# Tuning an antibody Fv against a Methanoculleus KTSC domain

The target was a KTSC domain-containing protein from Methanoculleus: MQSRVVASGAITSAEYDQHSGSLDILFGNGETFRYYGVPPDVYRGLMASTSPMAYFEVAIEGRYSFTRTTR

The starting antibody Fv had these variable domains: VH: QVQLVETGGGLVQPGGSLRLSCEASEIDFSSHFWTWVRQAPGKGLEWVSLITRRSYTLLSDSLKGRFTVSRDNSKNTMNLEMNSLRAGDTAVYYCARFNAEVSGNMDVWGQGTTVTVSS VL: AIQLTQSPSSLSASVGDRVTITCQATHDSDTPVNWYQQKPGKAPKLLIYDTSTLHTGVPSRFSGSGFGTTFTFTISSLQPEDIATYFCHQFHVEDNIFGPGTKVEIK

The predicted pose of the binder on its target:
Amino acid sequence: MQSRVVASGAITSAEYDQHSGSLDILFGNGETFRYYGVPPDVYRGLMASTSPMAYFEVAIEGRYSFTRTTR
Amino acid sequence: QVQLVETGGGLVQPGGSLRLSCEASEIDFSSHFWTWVRQAPGKGLEWVSLITRRSYTLLSDSLKGRFTVSRDNSKNTMNLEMNSLRAGDTAVYYCARFNAEVSGNMDVWGQGTTVTVSS
Amino acid sequence: AIQLTQSPSSLSASVGDRVTITCQATHDSDTPVNWYQQKPGKAPKLLIYDTSTLHTGVPSRFSGSGFGTTFTFTISSLQPEDIATYFCHQFHVEDNIFGPGTKVEIK
């Protein structure tokens, strides 16, 4: 496995655009990742989870294409 | 060749506590997700918990507050702390490697350790 | 919460018979099914994941299919070593759900 962009730090905030299916997640290291094609149920699951990082790791990370949008 | 070995099972009275351990060999333990699954005598499989690569956890709702899962990557181990044990916790406890990426499956299993809760 | 059922709960068949087990979810979650084999006194073993993909080293007589709420597991020609209980399973992020199992015996 060659290097890949890996989100680090706990989730600080999440914003979801239901129209486009875009999910923006801000992590504790200041990076924002935008995930594409995320179903509304996955977003709702993330917001309802008592363990959001576990939810992210099992349901989002590695399942959706994304871009990194911070400096 | 991957092997998982559970230890720590035994006979315990209701209200008691046990700590189970799962030791992995010949795997990069730190790069994987790990899970506990239990099976009461003569019954089916019941999921207990999952621990992620970053050590975040998911627990079955019925076990929250009583069970805690943790991992020590330097020792290639996952642990299950069980408190306030009840007769219904009597089971064989398996650890397994969990693959989240495709279908959420358990492709490597230990042979299990038996927990018996009786007065 | 989603539950899985399996039918039949047990079956007895002859060597060489085609065996089919059905796993039914209570509602469609767009979620694949995994199948495990558990021989008496042994740990479960993954046979099929992602509904239809054979796990490494699993004989081709085993197969899986399905979509929606109904999934099937088939042994095309039952062998003596296939005596086991078979479980279906789905991963739902906050829970892992197993079917109750189907016991397969040779008559």
């Amino acid at each position: 496995m060659q290097s890949r962009v890996v989100a680090s730090g706990a989730i600080t905030s999440a914003e979801y655009d239901q129209h486009s299916g875009s999910l923006d997640i801000l992590f504790g290291n200041g990076e924002t990742f935008r995930y594409y094609g995320v179903p509304p149920d996955v977003y709702r699951g993330l917001m309802a989870s008592t363990s959001p990082m576990a939810y992210f790791e099992v349901a989002i990370e590695g399942r959706y294409s994304f871009t990194r949008t911070t400096r | 060749q991957v092997q998982l070995v559970e230890t720590g099972g035994g006979l315990v009275q209701p209200g008691g506590s046990l700590r189970l351990s799962c030791e992995a060999s010949e795997i990069d333990f730190s790069s994987h997700f790990w899970t506990w699954v239990r099976q009461a005598p003569g019954k089916g499989l019941e999921w207990v918990s999952l621990i992620t690569r970053r050590s975040y956890t998911l627990l079955s709702d019925s076990l929250k507050g009583r069970f805690t899962v943790s991992r020590d990557n330097s020792k290639n181990t996952m642990n299950l702390e069980m408190n306030s044990l009840r007769a219904g916790d009597t089971a064989v406890y398996y650890c397994a490697r969990f693959n989240a990426e495709v279908s959420g499956n358990m492709d490597v299993w230990g042979q299990g350790t038996t927990v018996t809760v009786s007065s | 919460a989603i539950q899985l059922t399996q039918s039949p709960s047990s079956l007895s068949a002859s060597v060489g018979d085609r065996v089919t087990i059905t796993c039914q979810a209570t509602h469609d979650s767009d979620t694949p099914v995994n199948w495990y084999q558990q021989k008496p006194g042994k740990a479960p073993k993954l046979l099929i994941y992602d509904t239809s993909t054979l796990h490494t080293g699993v004989p081709s007589r085993f197969s899986g299919s399905g979509f929606g709420t109904t999934f099937t597991f088939t042994i095309s020609s039952l062998q003596p070593e296939d005596i086991a209980t078979y479980f279906c399973h789905q991963f739902h992020v906050e829970d892992n759900i197993f079917g109750p199992g189907t016991k397969v015996e040779i008559k």

HC and LC mark the binder's heavy and light chains, each numbered sequentially rather than by an antibody scheme. Unprefixed residues belong to the target.

The site centred on a target helix carrying M53, A54, Y55, E57 and V58. CDR-H2 lay along it, with HC R54 forming salt bridges to E57 and E61. CDR-H3 reached V58 and R63, while CDR-L3 extended to S49. All structures and binding outcomes here were computed, and none has been measured.

## HC F33T/R54E

For this mutant, predicted binding strength shrank sharply, and no reliable complex emerged. HC F33 had rested against E57 and V58, and threonine offers much less surface. HC R54E put a negative charge where arginine had paired with E57 and E61, making repulsion a likely contributor. The starting design remained the parent.

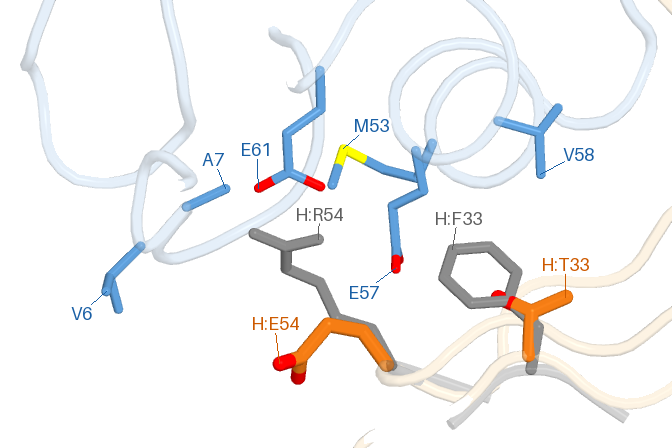
HC R54E and F33T near target A7, E57, V58 and E61, with old side chains gray, new ones orange and target residues blue. Here and below, any dashes link polar atoms that lie close in one sampled model; the text counts only contacts that most of the models share.

## HC F33I/Y56F/L58R/V102T

When introduced together, these substitutions severely impaired predicted binding, leaving the Fv's placement uncertain. HC F33I removed the ring beside V58, HC Y56F dropped a hydroxyl near M53, and HC V102T added one near R63. HC L58R replaced a nonpolar contact to A54 with a long, charged side chain, a plausible mismatch. None was kept.

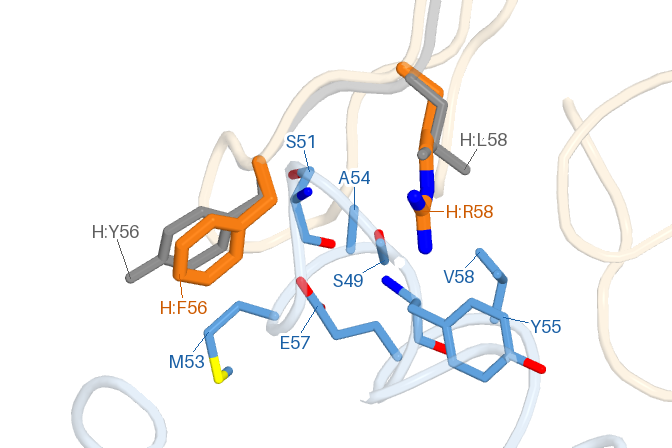
HC Y56F and L58R laid onto the parent's pose, near target M53, A54 and Y55.

## HC N105D with LC T31G/V93Y/E94D

The model indicated impaired binding, so the parent stood. HC 105 and LC 31 had no stable target contact before or after. LC Y93 preserved valine's contacts with Y55 and A59 and added V42. The shorter LC D94, however, lost glutamate's hydrogen bond to S49 and only grazed Y55, which may have outweighed that gain.

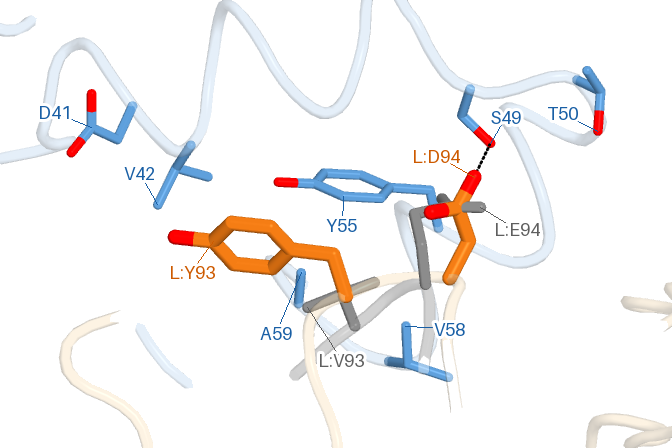
LC V93Y and E94D near target V42, S49, Y55 and A59.

## HC R53L/L58K

Predicted binding strength fell steeply, with no dependable docking, and the pair was discarded. HC R53L removed a positive charge close to the target's R4, which might have relieved repulsion. But HC L58K again put a charge against A54, whose methyl group offers it no partner. Either substitution could have been responsible.

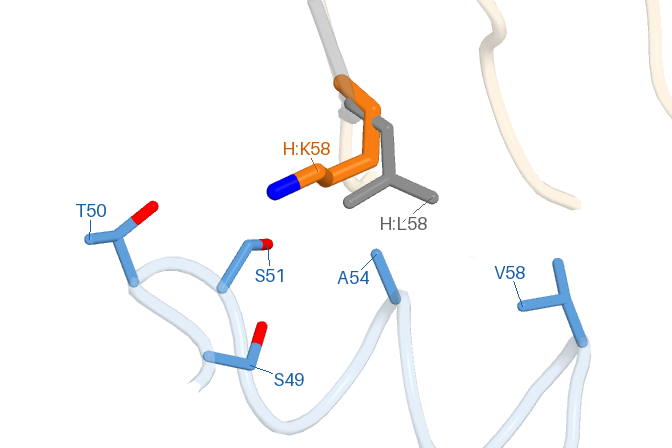
HC L58K near target S51 and A54.

## HC F33H/V102T with LC S29V/E94D

Introducing this set improved predicted binding, and it became the parent. LC D94 hydrogen-bonded to S49 and also to T50, including its backbone. Aspartate had not managed this in the earlier combination, so context evidently mattered. HC T102 gained a backbone hydrogen bond with R63, HC H33 stayed against V58 while losing E57, and LC V29 brushed D41.

Elsewhere, HC R53 gained a salt bridge to E61 and HC F98 met V58, although LC D30 now sat near the like-charged D41. No single substitution can take the credit.

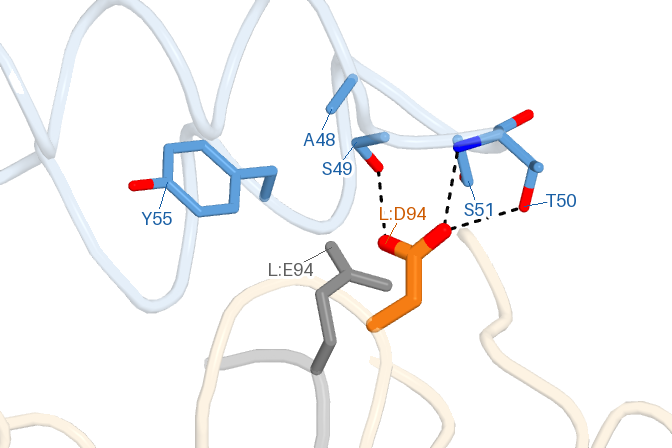
LC E94D near target S49, T50 and S51.

## HC T52P/R54Y

The computed result was much weaker binding, without a trustworthy complex. HC T52 had touched A54 and hydrogen-bonded to E57, but proline has no hydroxyl and constrains the loop. Tyrosine at HC 54 cannot form arginine's salt bridges. Both substitutions thus removed partners of E57, a likely explanation, and neither went forward.

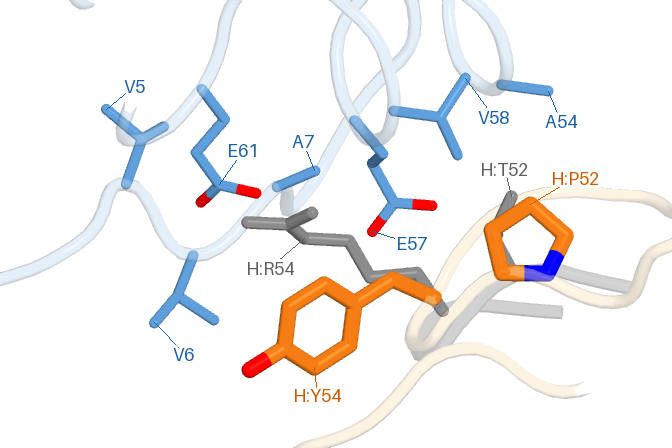
HC R54Y and T52P near target A54, E57 and E61.

## LC D30I/V93Y

For this mutant, predicted binding grew stronger, and both substitutions were carried forward. LC D30I removed the negative charge near D41, and neighbouring LC V29 settled against that residue. LC Y93 contacted G45, whereas the parent's valine had also reached A48, S49 and Y55. Since the tyrosine added no contacts, relief of repulsion is the more appealing explanation, though it was not isolated.

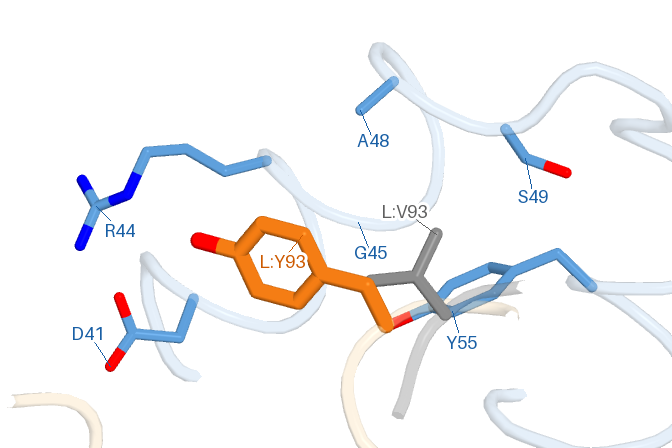
LC V93Y near target D41, R44, G45 and Y55.

## HC F98Y

Introduced alone, HC F98Y improved predicted binding and gave the next parent. The ring lay against V58 as before, and the added hydroxyl made no evident hydrogen bond to the target. The gains appeared elsewhere: HC R53 formed a backbone hydrogen bond with E57, HC R54 met M53, and LC F91 met Y55. Tyrosine may have helped by subtly reseating the loops.

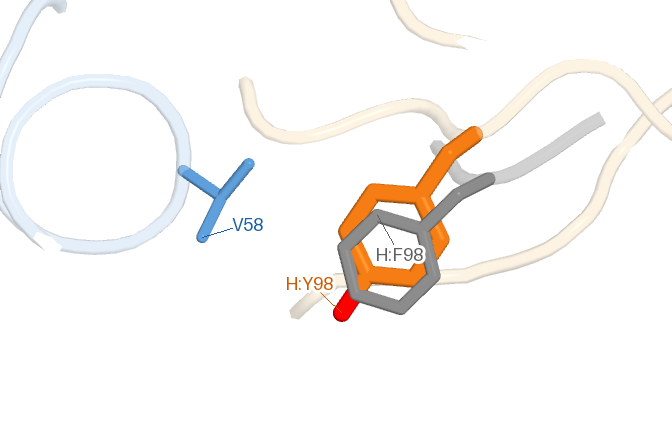
HC F98Y beside target V58.

## HC Y98A/E101V

Here the model pointed to weaker binding, and the parent was retained. HC A98 no longer reached V58, and HC H33 and HC A100 lost it too, the latter also giving up its backbone hydrogen bond with R63. HC 101 was peripheral as either residue. Despite a new hydrogen bond from HC H33 to the E57 backbone, removing the ring probably loosened the cluster around V58.

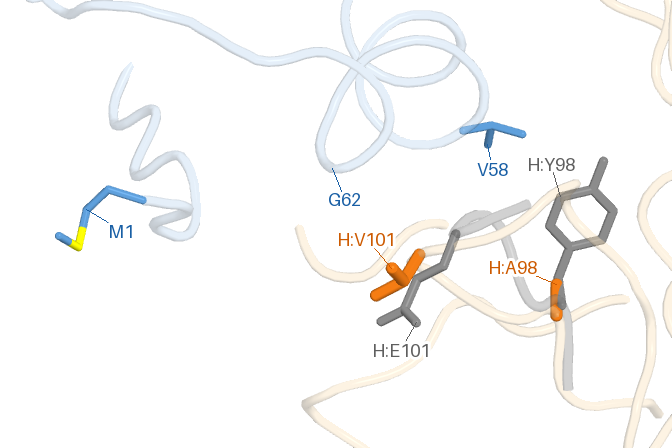
HC E101V and Y98A near target M1, V58 and G62.

## HC A100L with LC D94T

Predicted binding strength dropped heavily, and the mutant was set aside. HC L100 retained alanine's contacts with V58 and R63, but HC H33 and HC Y98 came off V58, as though crowded out. LC T94 leaned against G45 and Y55 instead of hydrogen-bonding to S49 and T50. Both patches suffered, so the blame cannot be divided.

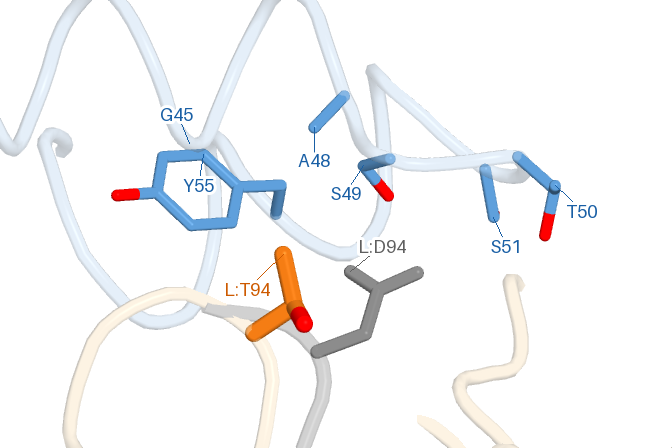
LC D94T near target G45, S49, T50 and Y55.

## HC T52S/T102I with LC V29I/D94S

Added to the parent, these substitutions impaired predicted binding and were not kept. HC S52 still hydrogen-bonded to E57 but, lacking threonine's methyl, lost A54. HC I102 lost the backbone hydrogen bond with R63, while LC I29 touched D41 just as valine had. LC S94 held S49 but not T50. Several small losses may have added up.

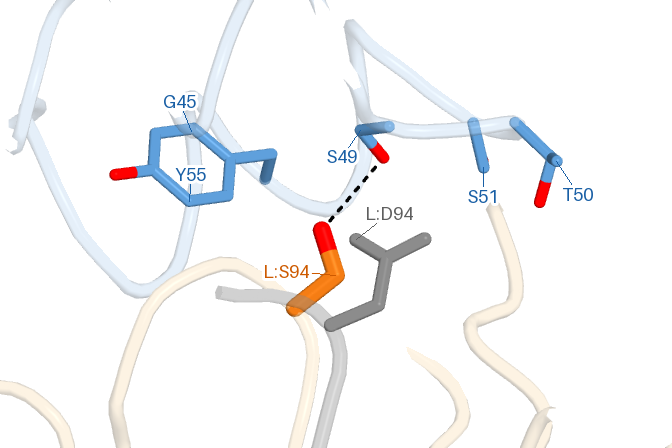
LC D94S near target S49 and T50.

## HC S31F/Y56I

The model returned weaker binding, leaving the parent unchanged. HC 31 stayed off the target, and HC I56 touched M53 and A54 as tyrosine had. The contacts do not explain this result.

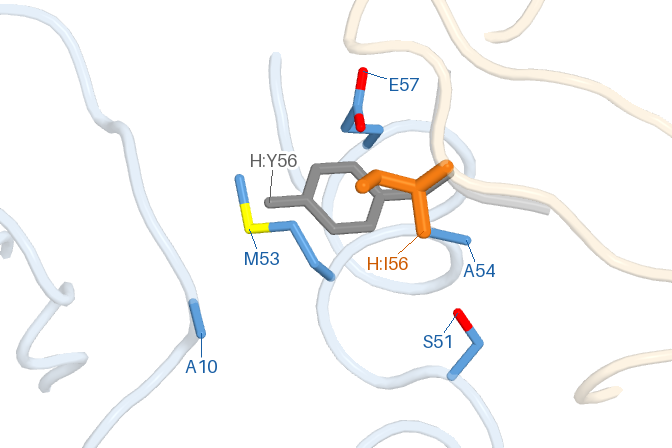
HC Y56I near target M53 and A54.

## HC T52Y with LC D94G

For this pair, predicted binding weakened drastically, and no credible binding mode was found. A tyrosine ring may not fit where HC T52 nestled against A54 and E57. Glycine at LC 94 also removed the carboxylate that had engaged S49 and T50. Both were dropped.

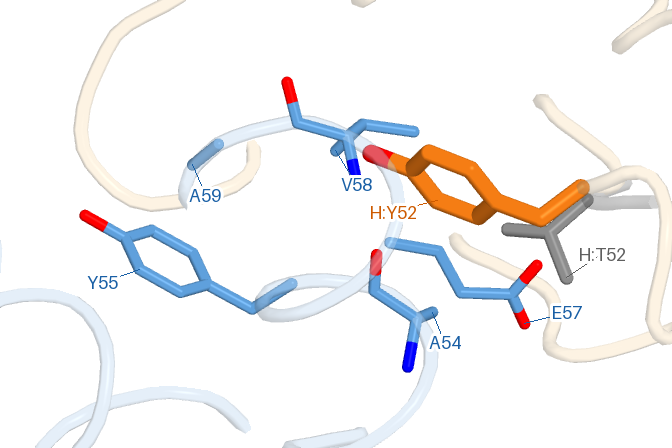
HC T52Y laid onto the parent's pose, near target A54, E57 and V58.

## HC R53K/Y98W

When introduced, these conservative substitutions impaired predicted binding, so the parent stayed. HC K53 preserved the charge but lost the E61 salt bridge and the backbone hydrogen bond with E57, suggesting that arginine's reach and shape mattered. HC W98 still touched V58, though its bulk may have shifted the fit: HC R54 left M53, and LC D94 lost a hydrogen bond to T50.

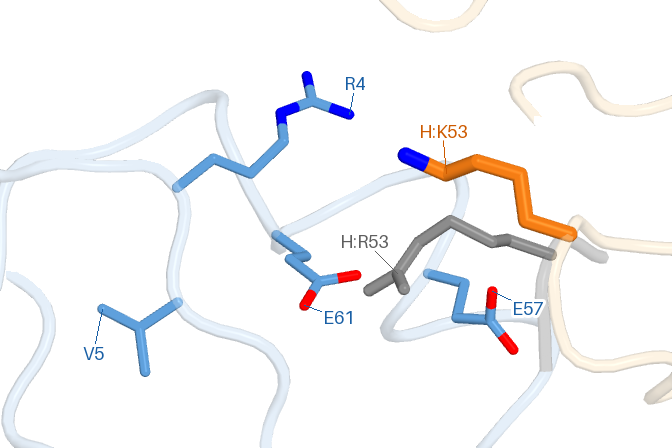
HC R53K near target R4, E57 and E61.

## LC Y93V/D94S

The modelled outcome was weaker binding, and the pair was rejected. LC Y93 by now lay against R44 as well as G45, and valine kept only G45. LC S94 lost the hydrogen bonds to S49 and T50, merely skimming Y55. CDR-L3 seemed to have lost its hold at both positions.

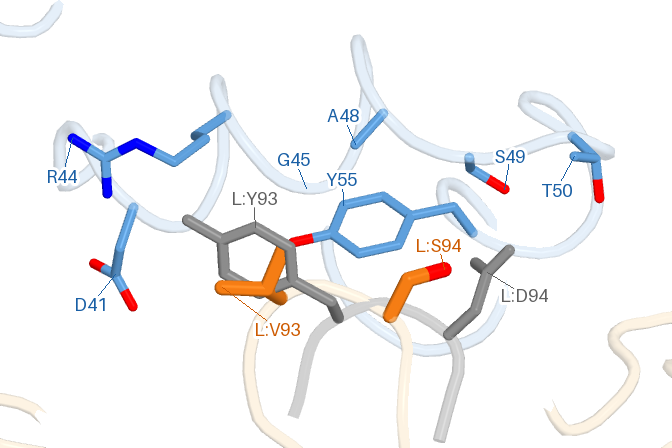
LC Y93V and D94S near target R44, G45, S49 and T50.

## HC R54V/T102Y

Predicted binding strength shrank greatly, and neither substitution was adopted. HC V54 stayed against E57 and kept its backbone hydrogen bond. Gone were arginine's salt bridges to E57 and E61, its M53 contact and its hydrogen bonds to the V5 and A7 backbones. HC Y102 also lost R63. Losing the arginine was probably the larger cost.

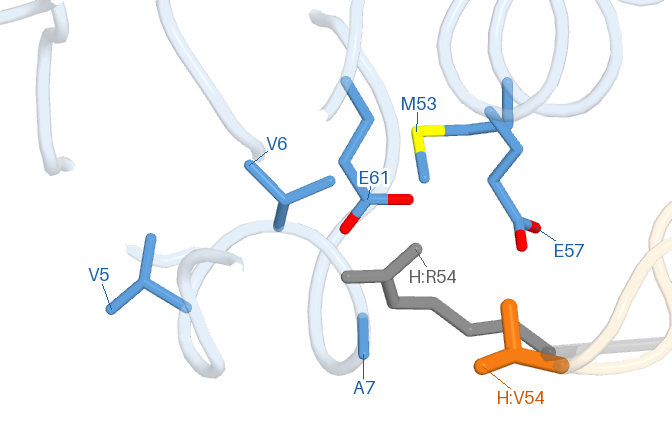
HC R54V near target V5, A7, M53, E57 and E61.

## The final design and what this target wants

The best design carried HC F33H/F98Y/V102T and LC S29V/D30I/V93Y/E94D. It was predicted to bind far better than the start, with a confidently modelled interface.

Its sequences were: VH: QVQLVETGGGLVQPGGSLRLSCEASEIDFSSHHWTWVRQAPGKGLEWVSLITRRSYTLLSDSLKGRFTVSRDNSKNTMNLEMNSLRAGDTAVYYCARYNAETSGNMDVWGQGTTVTVSS VL: AIQLTQSPSSLSASVGDRVTITCQATHDVITPVNWYQQKPGKAPKLLIYDTSTLHTGVPSRFSGSGFGTTFTFTISSLQPEDIATYFCHQFHYDDNIFGPGTKVEIK

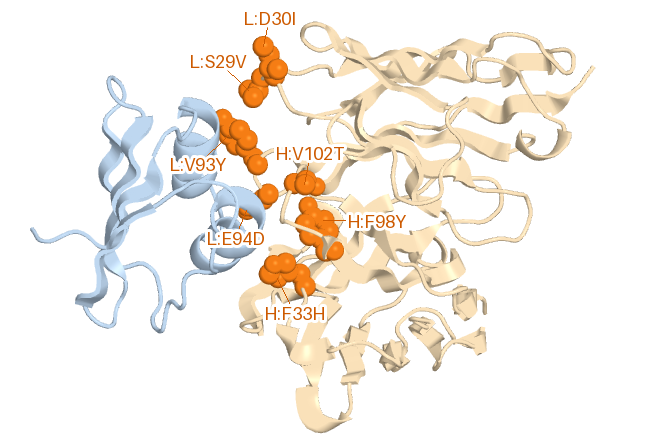
The whole final complex, with the target pale blue, the binder pale orange and side chains that differ from the start shown as orange spheres.

The predictions favor meeting the acidic E57 and E61 with arginines at HC 53 and 54, supported by a small, hydroxyl-bearing threonine at HC 52. Every mutant that replaced HC R54 fared far worse. Beside them, M53 and A54 appear to suit HC Y56 and a nonpolar HC L58.

Around V58, the models favor rings at HC 33, HC 98 and LC 91, with tyrosine preferred to phenylalanine at HC 98. A small HC A100 and HC T102 accompany backbone hydrogen bonds with R63. On the light-chain side, they favor LC D94 for S49 and T50, LC Y93 against R44 and G45, and uncharged residues at LC 29 and 30 near D41.

They argue against positive charge at HC 58, negative charge facing E57 or D41, proline at HC 52, and bulk at HC 52, 100 or 102. Only HC F98Y was tested alone, so the other preferences are inferences from combinations.